Student: The target is a DUF951 domain-containing protein from Chloroflexota: MSDIRVSRSKGPVALYLDDIVVLRKPHPCGGDTWRIVRLGADIGLRCVTCSRRVLVARASVERDIKRFVERGPLAPAD

The starting binder is an antibody Fv: VH: QVQLQQPGAELVRPGASVKLSCKASGYTFTDYAINWFKQRPDQGLEWIGRIIPDDDLTHYNQKFKDKAILTVDRSSSTAYMQLSSLTSEDSAVYYCTREHFKHRYRIGLDYWGQGTSVTVSS VL: DVVMTQTPLSLPVSLGDQASISCRSSQTSETGNLNKYLHWYLQKPGQSPKLLIYKASNRYSGVPDRFSGSGSGTDFTLKISRVEAEDLGVYFCSQSYDLPITFGGGTKLEIK

Where does it sit?

Tutor: Across strands bearing D18, R35, R46, R67 and E70, and the loop around P73. Target residues have no prefix; H: and L: mark the antibody's heavy and light chains, each numbered sequentially. All structures and outcomes here are predictions, with no measurements behind them.

Student: In CDR-L1, L:K36 rests against P73. Does L:K36H help, hurt or do neither?

Tutor: It is predicted to help, so it enters the parent sequence, the best design so far, against which each step is compared. Histidine keeps the contact, and its ring may suit proline, although H:R104 loses its packing against A75 and P76.

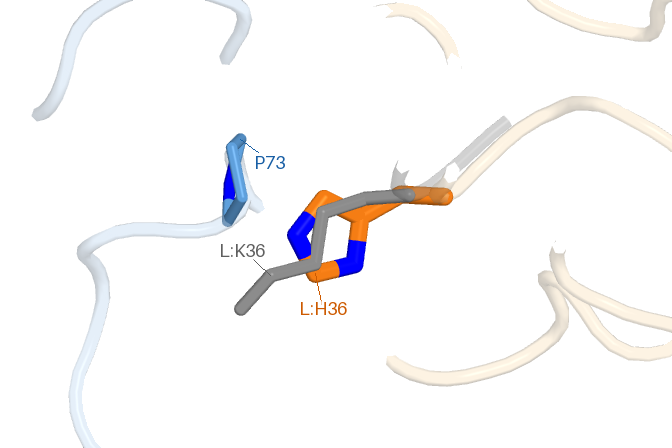
L:K36H beside P73, with the old side chain gray, the new one orange and target residues blue. Dashes in these pictures mark polar contacts in a single prediction; the text follows the consensus of the predictions, so the two can differ.

Student: In CDR-H3, H:F101 grazes D3, R67 and V69. Does H:F101H tend to improve or spoil binding?

Tutor: Neither, in the model, so the parent sequence stays. Histidine grazes only V69, while H:R104 regains P76. Another flat ring seems tolerable.

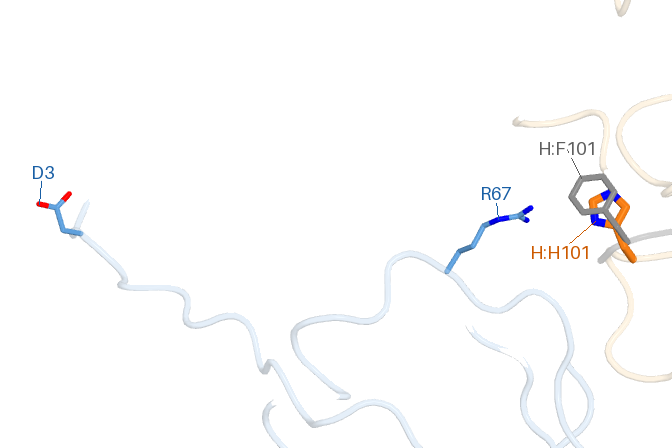
H:F101H with D3 and R67.

Student: Is complex formation favored or disfavored by H:F101P, at that same lightly touching position?

Tutor: Disfavored, by prediction. Proline brushes V69 and E70, but lacks an aromatic ring and may constrain the loop awkwardly.

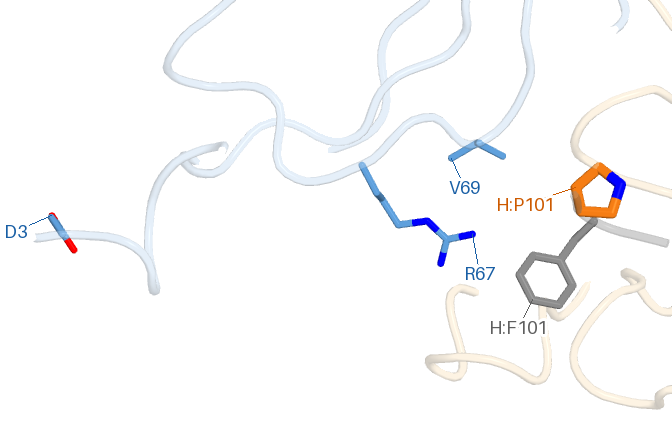
H:F101P with D3, R67 and V69.

Student: L:Y37 skims D18, E70, G72 and P73. In CDR-L3, L:Y97 lies against D18 and R35, hydrogen-bonding to D18 and, through its backbone, R35. Should we expect improvement from L:Y37N/L:Y97F?

Tutor: No, expect a steep decline, with no reliable placement of the antibody. Losing one tyrosine's ring or the other's hydroxyl could matter, but this step cannot separate them.

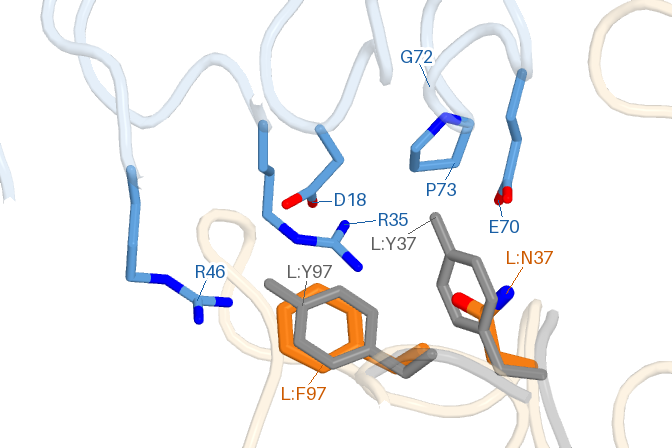
L:Y37N/L:Y97F with D18, R35, E70 and P73.

Student: H:I52F/L:Y97W changes that same partner of D18 and R35, plus a CDR-H2 residue just reaching R67. How does it rate?

Tutor: It helps in the model, and both mutations are kept. L:W97 preserves both hydrogen bonds, plausibly offering D18 its ring NH. H:F52 lies against R67 and V69, while H:L57 gains V22 and L:L99 gains V48. Fuller packing may explain the gain, though neither mutation earns sole credit.

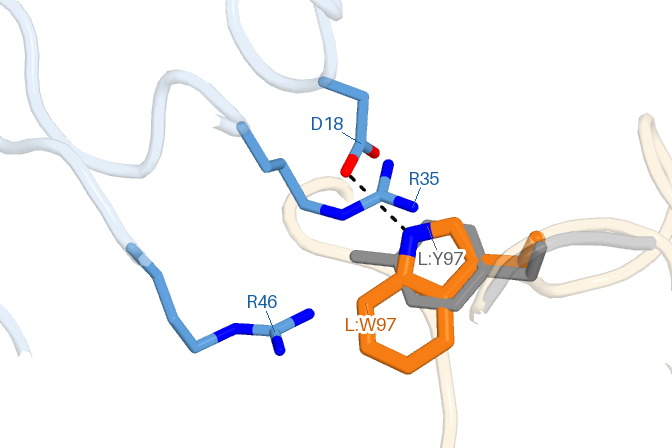
L:Y97W with D18, R35 and R46.

Student: In CDR-L1, L:S29 lightly touches D18. Does L:S29Y improve or spoil binding?

Tutor: It is predicted to spoil it. Tyrosine finds no lasting partner, and neighboring L:E30 loses its backbone hydrogen bond to D18, while gaining salt bridges to R46 and R53. The bulk probably rearranges the loop.

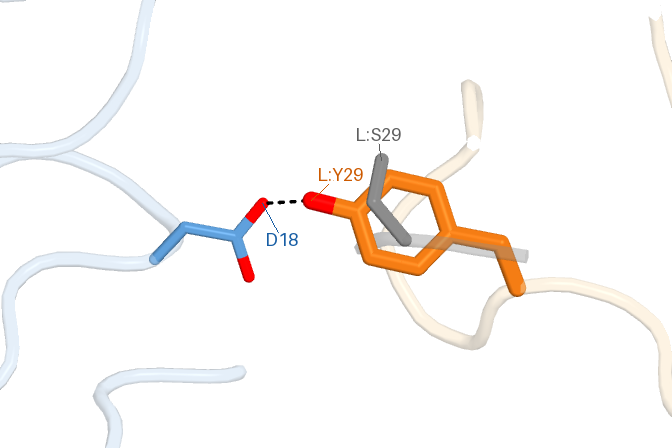
L:S29Y with D18.

Student: In CDR-H3, H:R104 now leans on D78. Is binding favored by H:R104L?

Tutor: Disfavored, as computed. Leucine meets A77 instead. A positive charge may better suit the target's acidic end.

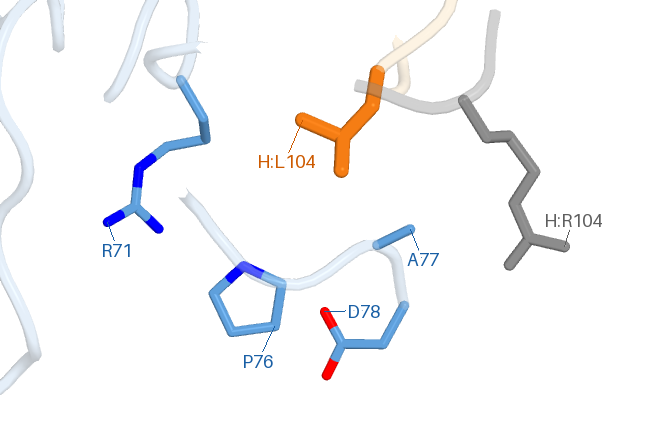
H:R104L with P76, A77 and D78.

Student: Next door, H:H103 hydrogen-bonds to the backbone of P73. Should we expect improvement from H:H103K?

Tutor: Yes, improvement is expected, and it joins the parent sequence. Lysine rests against P73 and bonds to the backbones of both P73 and A75. Its flexible chain probably lets the amine reach several carbonyls.

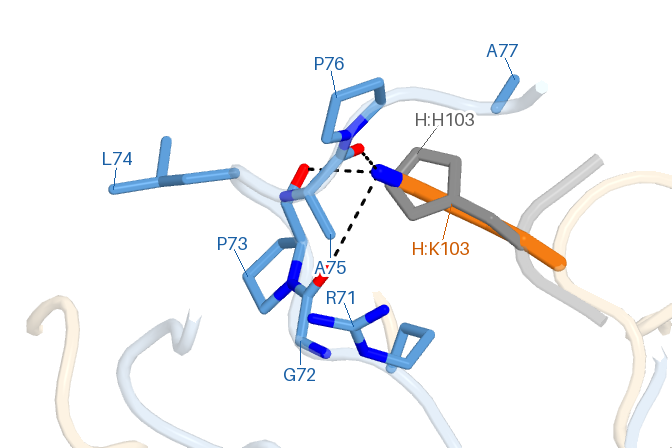
H:H103K with G72, P73 and A75.

Student: In CDR-L3, L:D98 forms a salt bridge with R46. Does L:D98W help or hurt?

Tutor: It hurts predicted binding. Tryptophan spreads over R35, R46, C47, V48 and S51, but the bridge disappears and L:L99 loses V48. Beside these arginines, charge apparently outweighs added surface.

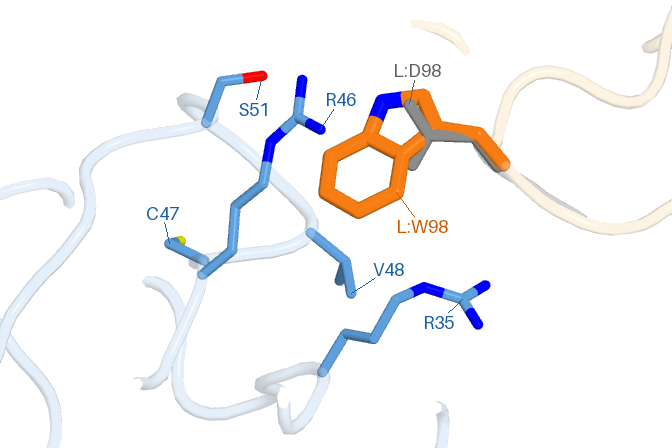
L:D98W with R35, R46 and V48.

Student: L:I101, also in CDR-L3, has no stable target contact. Does L:I101Y improve or spoil things?

Tutor: It improves the prediction and is carried forward. Tyrosine has no stable target contact either, so the contacts leave this unexplained.

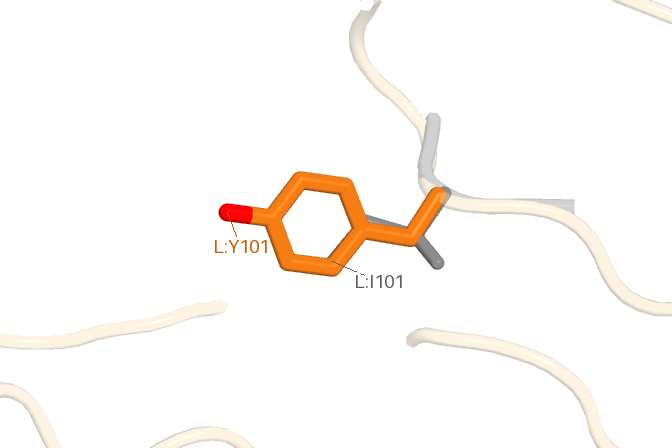
L:I101Y, with no target residue close enough to draw.

Student: Returning to L:S29 at the edge of D18, is the complex favored by L:S29L?

Tutor: Strongly disfavored, in the model. Leucine finds no steady partner, the antibody shifts, and L:T31 hydrogen-bonds to D18 in place of L:E30. H:K103 also loses a bond it makes to G72's backbone in the parent sequence. Both replacements suggest that small, polar serine supports this loop's shape.

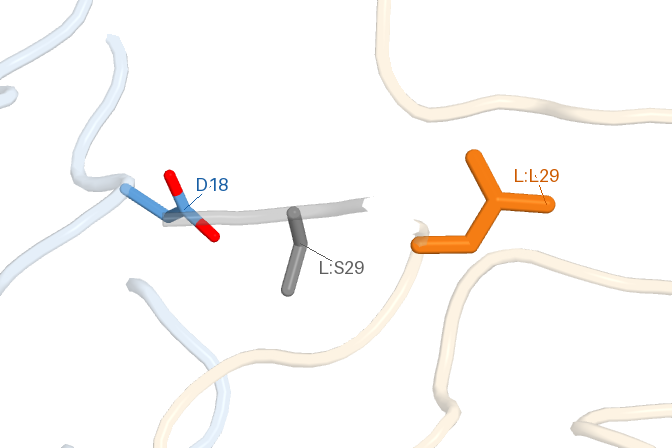
L:S29L with D18.

Student: L:T31 sits against P73 and L74. Should L:T31N improve the binder?

Tutor: No, expect no meaningful change, so threonine stays. Asparagine keeps P73 and hydrogen-bonds to D18 and L17's backbone. Losing L74, and a salt bridge from L:D98 to R35, may offset that.

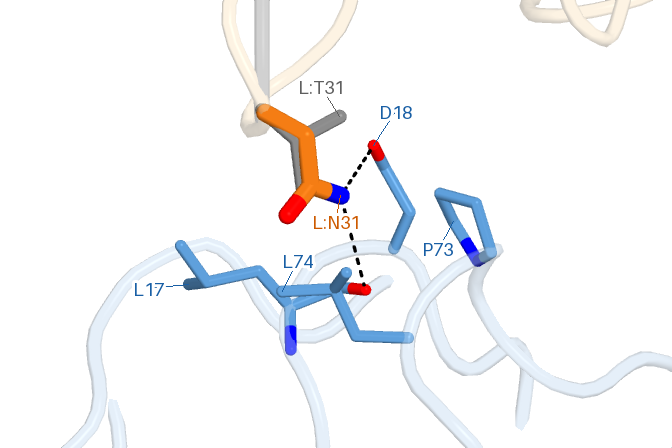
L:T31N with L17, D18, P73 and L74.

Student: L:L99 nestles against V48. How would you rate L:L99V?

Tutor: Neutral by prediction, and not adopted. The shorter valine only brushes V48, and H:K103 loses its G72 bond, suggesting neither contact is decisive.

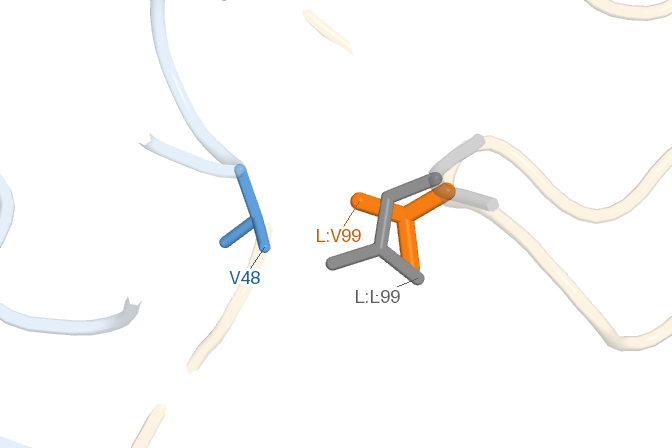
L:L99V with V48.

Student: H:R106 forms a salt bridge with E70. L:E30 touches V37 and D18, bonding to the latter through its backbone. Does H:R106Y/L:E30Y improve or spoil binding?

Tutor: It spoils modelled binding badly. L:Y30 keeps those contacts, adding R35 and a hydrogen bond to R53, but H:Y106 has no lasting target contact and H:K103 loses G72. The missing salt bridge is a plausible cause, though neither mutation is tested alone.

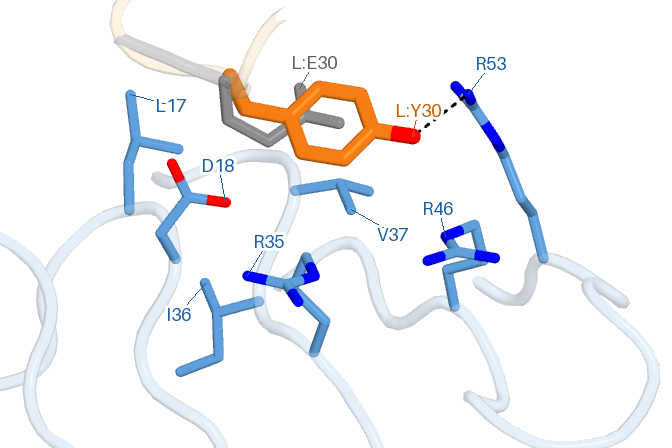
L:E30Y with D18, R35, V37 and R53.

Student: H:F52 presses against R67 and V69, while L:Y37 skims D18, E70, G72 and P73. Is binding favored by H:F52Y/L:Y37F?

Tutor: Strongly disfavored, by prediction. H:Y52 keeps both partners and L:F37 settles against P73, while H:F101 loses packing against E70. One hydroxyl is added and another removed; the contacts don't reveal which matters, or why so much.

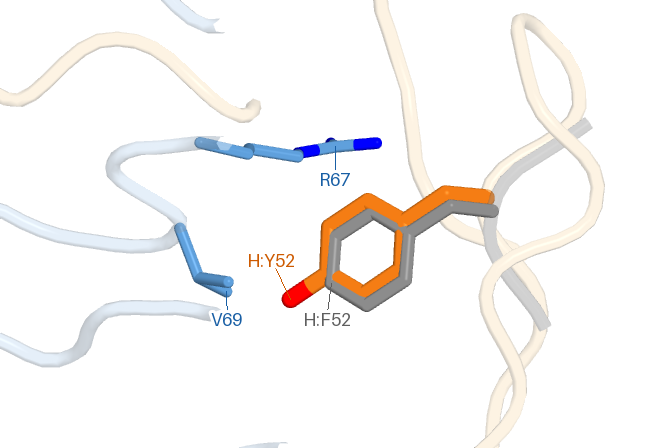
H:F52Y with R67 and V69.

Student: L:E30 holds its negative charge near D18, another acid. Should we expect improvement from L:E30Q?

Tutor: No, expect little change; glutamate stays. Glutamine removes the like-charge pairing and retains the packing and backbone bond to D18, so charge seems secondary here.

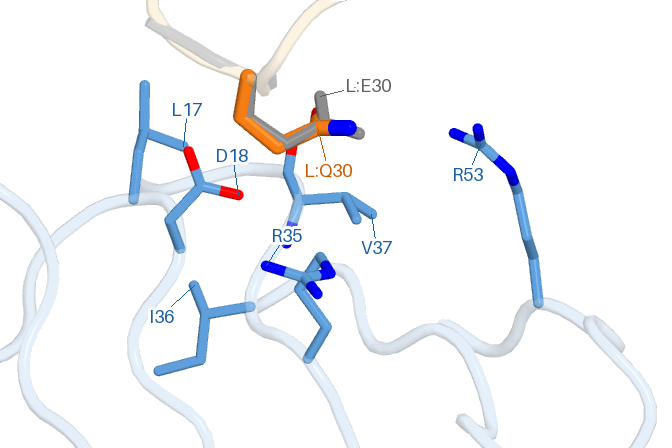
L:E30Q with D18 and V37.

Student: In CDR-H2, H:L57 lies against V22 and R67. Does H:L57F help or hurt?

Tutor: It hurts greatly in the model. Phenylalanine keeps both and adds V69, but H:F52 loses R67. The two rings may compete for space.

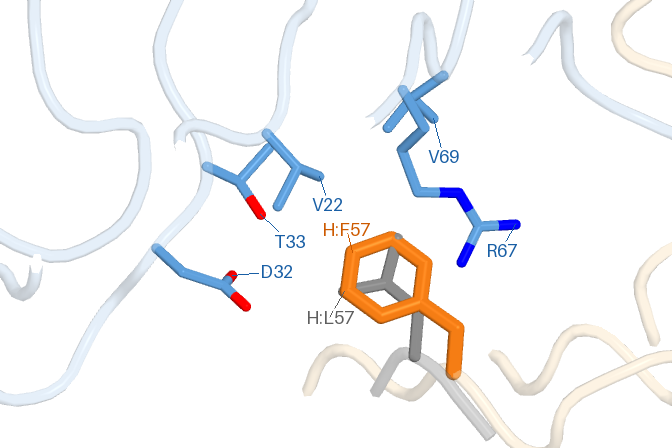
H:L57F with V22, R67 and V69.

Student: Nearby, H:D54 makes a salt bridge with R67. Does H:D54G improve or spoil binding?

Tutor: Seemingly neither, as computed, so aspartate stays. Glycine loses the contact, but H:D55 also pairs with R67 and may suffice.

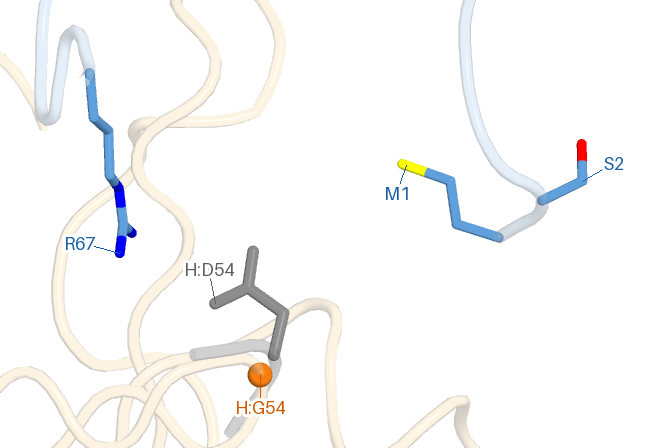
H:D54G with S2 and R67.

Student: Which design comes out best overall?

Tutor: The one carrying H:I52F/H:H103K/L:K36H/L:Y97W/L:I101Y, predicted to be far better than the start, with a confidently modelled interface: VH: QVQLQQPGAELVRPGASVKLSCKASGYTFTDYAINWFKQRPDQGLEWIGRIFPDDDLTHYNQKFKDKAILTVDRSSSTAYMQLSSLTSEDSAVYYCTREHFKKRYRIGLDYWGQGTSVTVSS VL: DVVMTQTPLSLPVSLGDQASISCRSSQTSETGNLNHYLHWYLQKPGQSPKLLIYKASNRYSGVPDRFSGSGSGTDFTLKISRVEAEDLGVYFCSQSWDLPYTFGGGTKLEIK

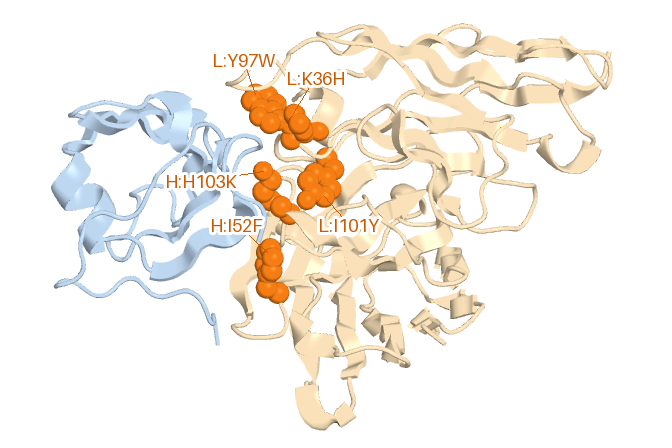
The final complex, with the target pale blue, the binder pale orange and mutated side chains as orange spheres.

Student: What does this target want from a binder?

Tutor: The predictions favor complementary charges: an acid at L:98 for R35 and R46, an acid in CDR-H2 for R67, arginine at H:104 near the acidic end, and probably H:R106 for E70. Along the P73 loop, they favor lysine at H:103 for backbone hydrogen bonds and histidine at L:36 for packing. They also favor H:F52 against R67 and V69 together with L:W97, an aromatic hydrogen-bond donor for D18. Tyrosine is preferred at L:101, for unclear reasons.

They argue against enlarging L:S29, which costs the backbone bond from L:E30 to D18, and against phenylalanine at H:57 or proline at H:101. Keeping L:Y37 looks prudent, although it changes only in paired mutations. Extra contacts tend not to pay in these predictions when they displace an existing salt bridge or a neighbor's packing.